How does a small protein hold on to a surface where backbone hydrogen-bonding groups, greasy side chains and charges lie side by side? Every polar group it covers gives up water and needs a new partner, and every hydrophobic patch needs a matching shape. The target here is a DUF192 domain-containing protein from an unclassified Chamaesiphon, possibly just one domain of it.

The target sequence is: KILLEVARTVEEQSTGLMYRTQLAANRGMLFVFSPPRPVSFWMKNTLIPLDMVFLSNGVVKYISAKVPPCKTVSCPGYGPDSQIPIDNVIELPSGRAAELRLKVGDRLKIETYSAKILKY

The starting binder, our first parent sequence, is: QSRFDRFIRELIENGGVEAEDEEDRRLLREILEEVAATGPESEEEFIERVEEAIRRSVLLVIDGDKDQ

All structures and binding changes here come from calculation, and none from experiment. Substitutions are always in the binder, and each trial is judged against the parent sequence, the best design so far.

What does Val17Leu/Leu28Phe do? Val17 grazes target residues 116 to 118, while Leu28 rests on the target's Ala115 and has a backbone hydrogen bond with its Tyr113. Computed binding goes down. Leu17 stays marginal, and Phe28 reaches the target's Lys116 and Ile117 but loses the hydrogen bond, a possible cost.

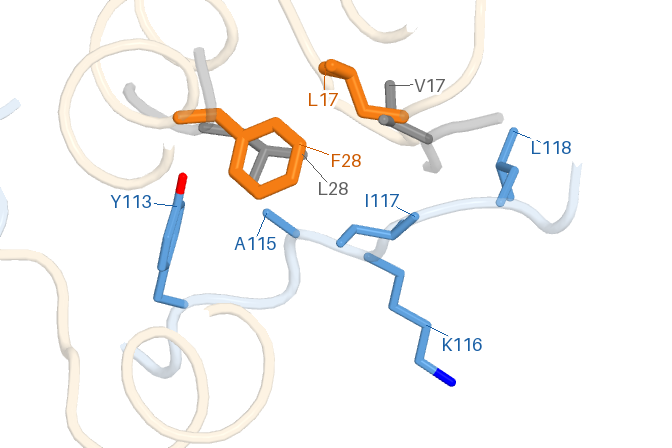
Leu28Phe and Val17Leu near target Tyr113 and Ala115 to Leu118, with old side chains gray, new ones orange and target residues blue. In every panel, a dashed line is a polar contact in that particular model; the text follows the consensus of the predictions, so the two can differ.

And if the pairing is Leu28Phe/Lys66Trp, where Lys66 forms a salt bridge with the target's Asp106? This is predicted to be deleterious. Phe28 keeps its hydrogen bond this time, but Trp66 only brushes the target's Leu100, so a charge pair seems to be traded for very little.

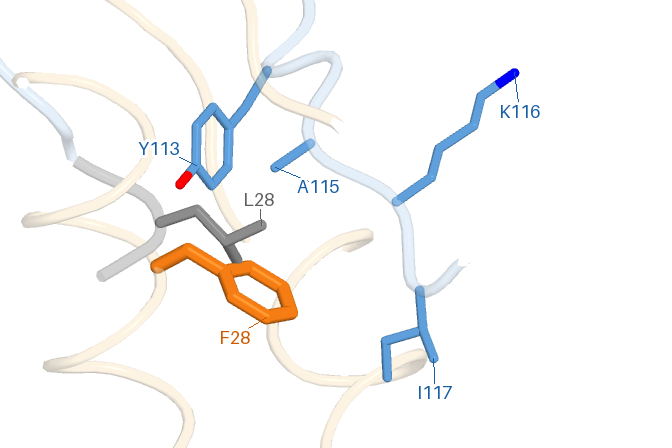
Leu28Phe beside target Tyr113, Ala115, Lys116 and Ile117.

How about Val17Ile/Glu18Lys? Next to the marginal Val17, Glu18 pairs its backbone with the target's Lys116 and lies against its Leu118. The calculation disfavors the trial and finds no reliable binding pose. Placing a positive charge near the target's lysine-rich tail may be responsible.

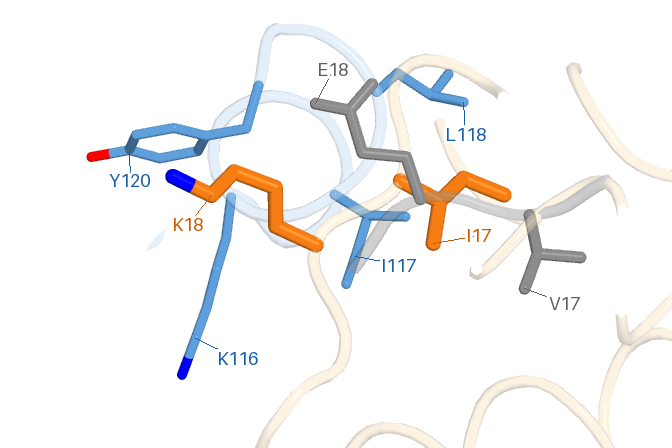
Glu18Lys and Val17Ile with target Lys116, Ile117, Leu118 and Tyr120.

What of Glu20Asp/Leu28Phe, which combines the Ala115-facing leucine's replacement with a change to a glutamate that skims the target's Ser114? Computed binding falls. Asp20 remains peripheral, and Phe28 adds contact with the target's Ile117. Three losses now share Phe28, suggesting that the ring fits poorly, although it is never tested alone.

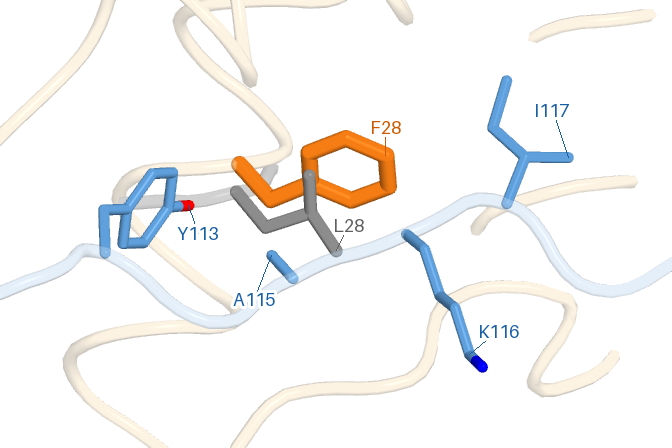
Leu28Phe against target Tyr113 and Ala115 to Ile117.

What happens with Leu27Asp/Ile62Trp, where Leu27 touches the target's Leu3 and Ile62 its Leu100? The pair is predicted to be neutral, and the parent sequence stays. Asp27 hydrogen-bonds to the target's Asn26, and Trp62 spreads over its Ile2, Leu100, Leu102 and Leu108. Losses elsewhere, including Leu60's contact with the target's Ile110, may offset these gains.

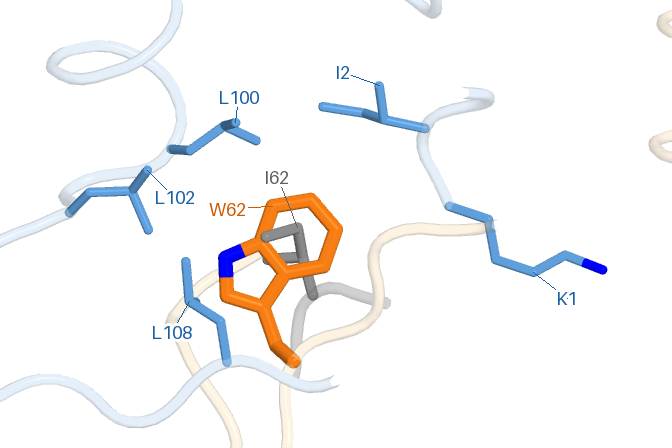
Ile62Trp among target Lys1, Ile2, Leu100, Leu102 and Leu108.

Now consider Glu20Asp/Leu59Phe: what follows? Glu20 is peripheral, but Leu59, in the binder's strand, contacts the target's Lys1, Leu3, Glu111 and Tyr113. The calculation disfavors the pair. Phe59 keeps the backbone bond to Glu111 but no longer packs against it, and the binder's Asp24 loses its packing on Tyr113. The ring may be too bulky here.

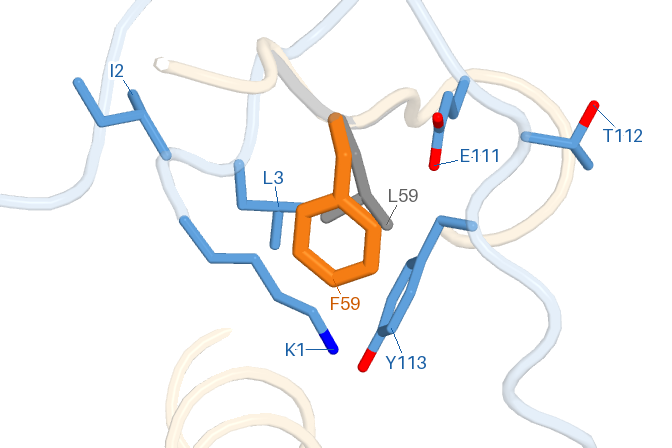
Leu59Phe with target Lys1 to Leu3 and Glu111 to Tyr113.

Where does Glu20Ser/Glu34Arg lead? Glu20 hardly meets the target, whereas Glu34 forms a salt bridge with the target's Arg27. Computed binding drops sharply, and no dependable pose emerges. Arginine facing arginine would turn attraction into repulsion, which is the likelier explanation.

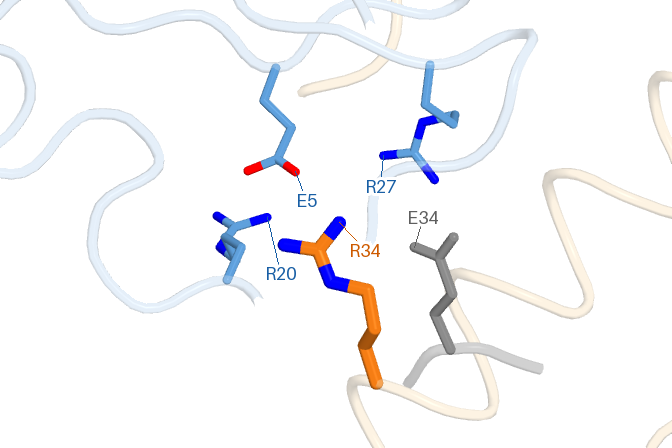
Glu34Arg, laid onto the earlier pose, near target Glu5, Arg20 and Arg27.

What about Val58Tyr/Leu60Lys? Both old residues pair their backbones with the target's first strand; Val58 covers its Leu4, Val6 and Ile110, and Leu60 its Ile2, Leu4, Ile90, Leu108 and Ile110. The trial is predicted to be strongly deleterious, with no trustworthy pose. A large ring and a charge probably cannot be buried in this hydrophobic patch.

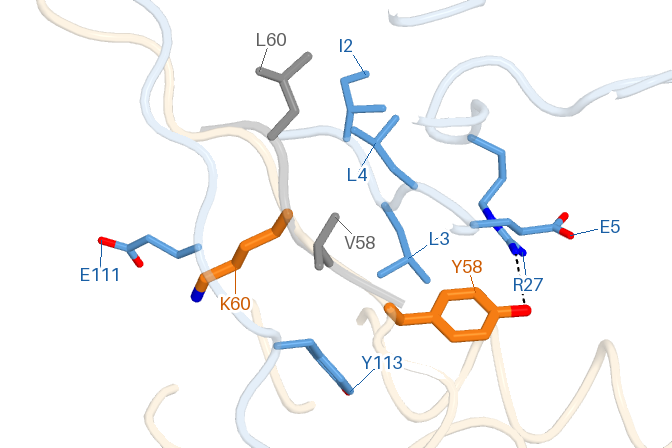
Val58Tyr and Leu60Lys with target Ile2 to Glu5, Arg27, Glu111 and Tyr113.

How does Leu27Phe/Lys66Glu fare, given that Leu27 touches just the target's Leu3 and Lys66 pairs with its Asp106? Computed binding goes up, and this becomes the parent sequence. Phe27 contacts the target's Lys1, Ile2, Leu3, Asn26, Arg27 and Tyr113, and Glu66 finds a salt bridge with its Arg101. The binder's Glu30 also pairs with Arg27. The ring plausibly fills spare space, but the two substitutions cannot be credited separately.

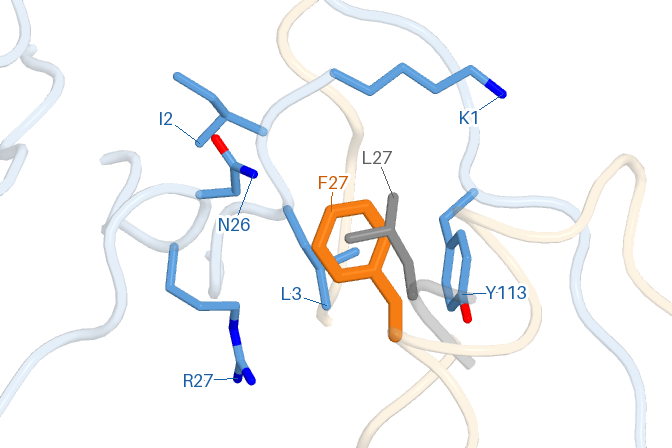
Leu27Phe amid target Lys1 to Leu3, Asn26, Arg27 and Tyr113.

What comes of the conservative Glu34Asp/Val50Leu? Glu34 pairs with the target's Arg27, and Val50 leans on its Ile117. The calculation disfavors it. Both contacts survive, but the binder's Ile54 leaves the target's Tyr113, and its Glu52 comes close to the like-charged Glu12 of the target. Small changes in length may shift the surrounding fit.

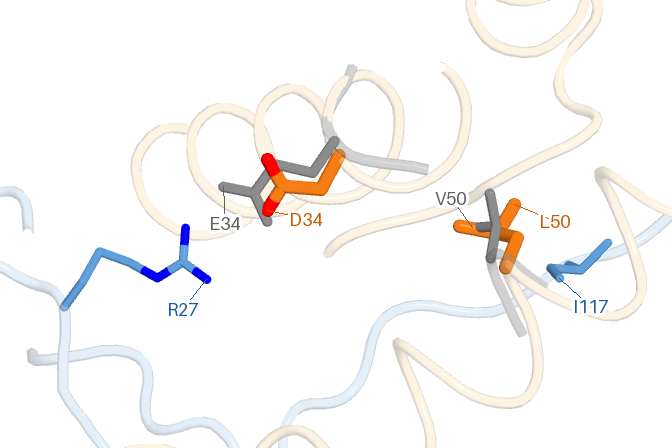
Glu34Asp and Val50Leu with target Arg27 and Ile117.

What is the effect of Gly16Leu/Leu32Asn? Gly16 pairs its backbone with the target's Leu118, and Leu32 only just reaches its Ile117. Computed binding goes down steeply. Asn32 makes no lasting contact, Leu16 pairs with the target's Lys119 instead, and the binder's Phe7 and Leu11 lose the target's Tyr120. The tail seems to slip by one residue, perhaps because the loop needs glycine's flexibility.

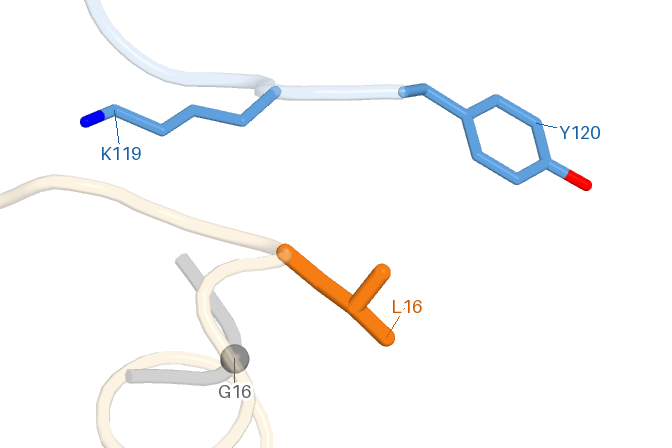
Gly16Leu near target Lys119 and Tyr120, with the old binder laid onto the new pose.

Does it matter if we make Glu51Met/Asp63Trp, when Glu51 merely grazes the target's Ile117 and Asp63 its Arg107 and Lys109? It is predicted to be highly deleterious. Met51 lies on the target's Leu118, Trp63 finds no stable partner, and Phe7 and Leu11 again lose the target's Tyr120. Methionine may draw the tail out of place.

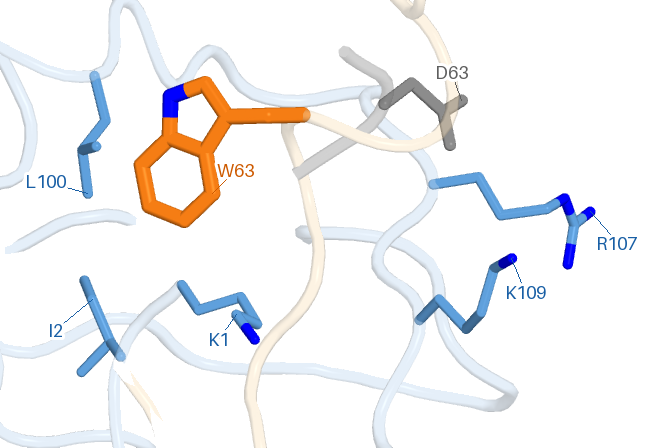
Asp63Trp with target Lys1, Ile2, Leu100, Arg107 and Lys109.

And Gly16Asp/Glu34Leu, at the glycine bonded to the target's Leu118 and the glutamate paired with its Arg27? The calculation strongly disfavors this and settles on no convincing pose. Leucine cannot form the salt bridge, and any side chain at position 16 may strain the loop, so either could be responsible.

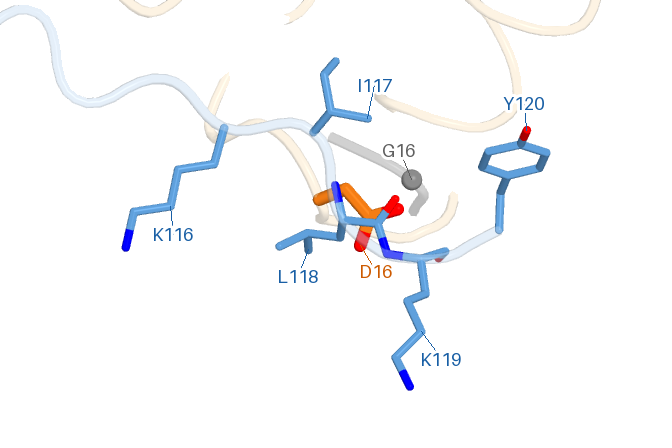
Gly16Asp, laid onto the earlier pose, along target Lys116 to Tyr120.

What should we expect from Leu59Gln/Glu66Phe? Leu59 sits against the target's Lys1, Leu3 and Tyr113, and Glu66 pairs with its Arg101. Computed binding declines. Gln59 keeps its backbone bond but packs only on Tyr113, while Phe66 swaps the salt bridge for the target's Leu100. With both phenylalanine and glutamine appearing in losing trials, position 59 seems to suit a medium-sized aliphatic side chain.

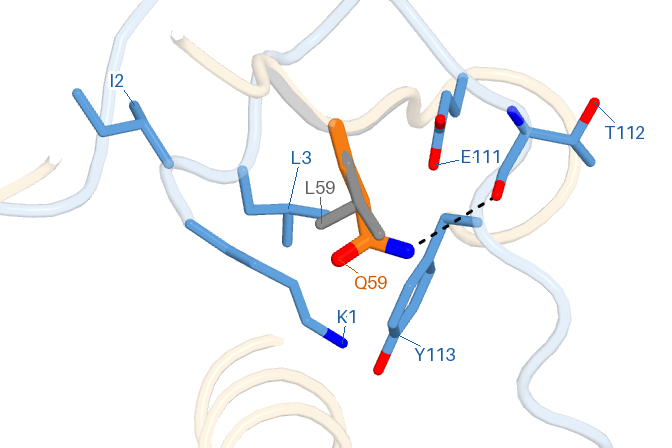
Leu59Gln beside target Lys1 to Leu3 and Glu111 to Tyr113.

What do the aromatics of Asp24Tyr/Ser57Phe bring? Asp24 forms a salt bridge with the target's Lys1 and contacts its Tyr113; Ser57 touches its Leu3 and Tyr113. The pair is predicted to be severely deleterious. Tyr24 hydrogen-bonds to the target's Glu111, and Phe57 extends to its Leu4, Glu5 and Arg27. Yet Lys1 loses its salt bridges to both Asp24 and Asp21 of the binder, which probably outweighs the added surface.

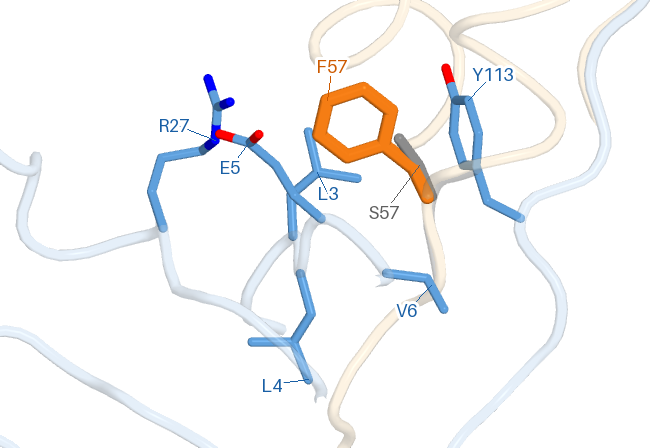
Ser57Phe with target Leu3 to Val6, Arg27 and Tyr113.

How does Glu43Arg/Ile62Pro turn out? Glu43 has no consistent target contact, and Ile62 rests on the target's Leu100. It is predicted to be beneficial and becomes the parent sequence. Arg43 also stays clear, Pro62 keeps Leu100, and the binder's Val61 gains the target's Lys1. These contacts explain little, though proline might stiffen the end of the strand.

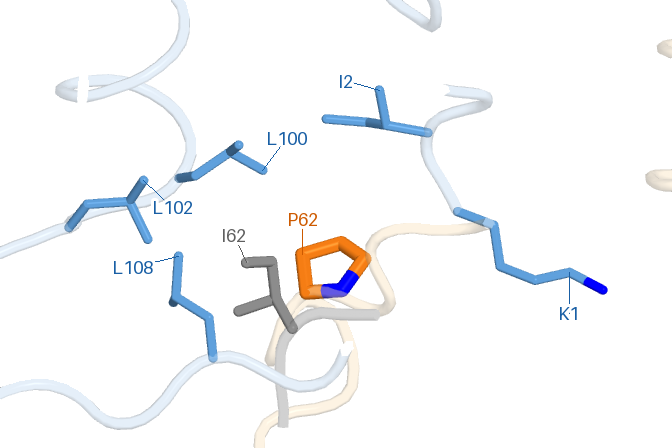
Ile62Pro near target Lys1, Ile2, Leu100, Leu102 and Leu108.

What results from Ala19Leu/Leu60Asp? Ala19 skims the target's Ala115, while Leu60 sits in the hydrophobic patch around its Ile90. Computed binding falls a long way, with no credible pose. As with lysine earlier, the likely problem is burying a charge at position 60, whatever its sign.

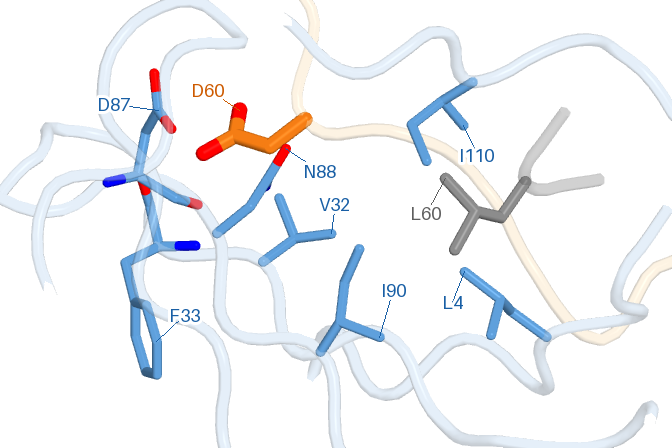
Leu60Asp, laid onto the earlier pose, with target Leu4, Val32, Phe33, Asp87, Asn88, Ile90 and Ile110.

And what of Glu23Asp/Ile54Gln? Glu23 hydrogen-bonds to the backbone of the target's Lys1, and Ile54 lies on its Tyr113 and Ala115. The calculation disfavors the trial. Asp23, apparently too short, loses the bond. Gln54 hydrogen-bonds to the Ala115 backbone in place of hydrophobic packing there, which seems not to compensate.

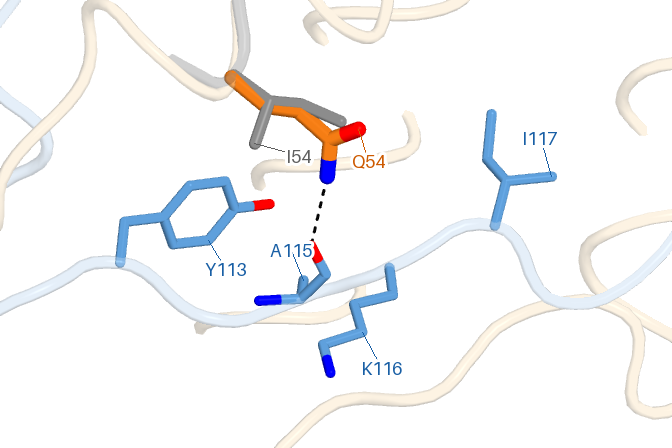
Ile54Gln beside target Tyr113 and Ala115 to Ile117.

The best design overall carries Leu27Phe/Glu43Arg/Ile62Pro/Lys66Glu. Its computed binding is far better than that of the start, and its interface is modelled with confidence.

Its sequence is: QSRFDRFIRELIENGGVEAEDEEDRRFLREILEEVAATGPESREEFIERVEEAIRRSVLLVPDGDEDQ

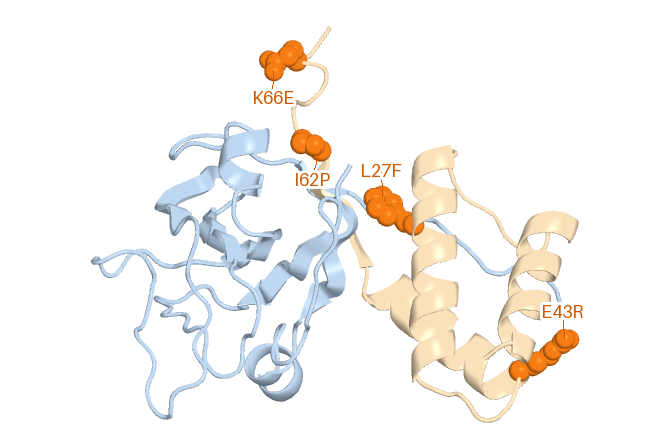
The final complex, with the target pale blue, the binder pale orange and the side chains that differ from the start as orange spheres.

So what does this target want? The predictions favor a binder strand, residues 56 to 61, that pairs with target backbone on both sides and presents aliphatic side chains at 58, 59 and 60. They favor phenylalanine at 27 over the target's Leu3, acids at 21 and 24 for its Lys1, and glutamates at 30 and 34 for its Arg27. Along the target's tail, they favor keeping the binder's Gly16, Glu18, Leu28 and Ile54, with Phe7 and Leu11 against the target's Tyr120. Pro62, Arg43 and Glu66 belong to the favored design, though their individual worth is unresolved. The predictions argue against a charge at 60, a side chain at 16, a ring at 28 or 59, and giving up salt bridges merely to cover more surface.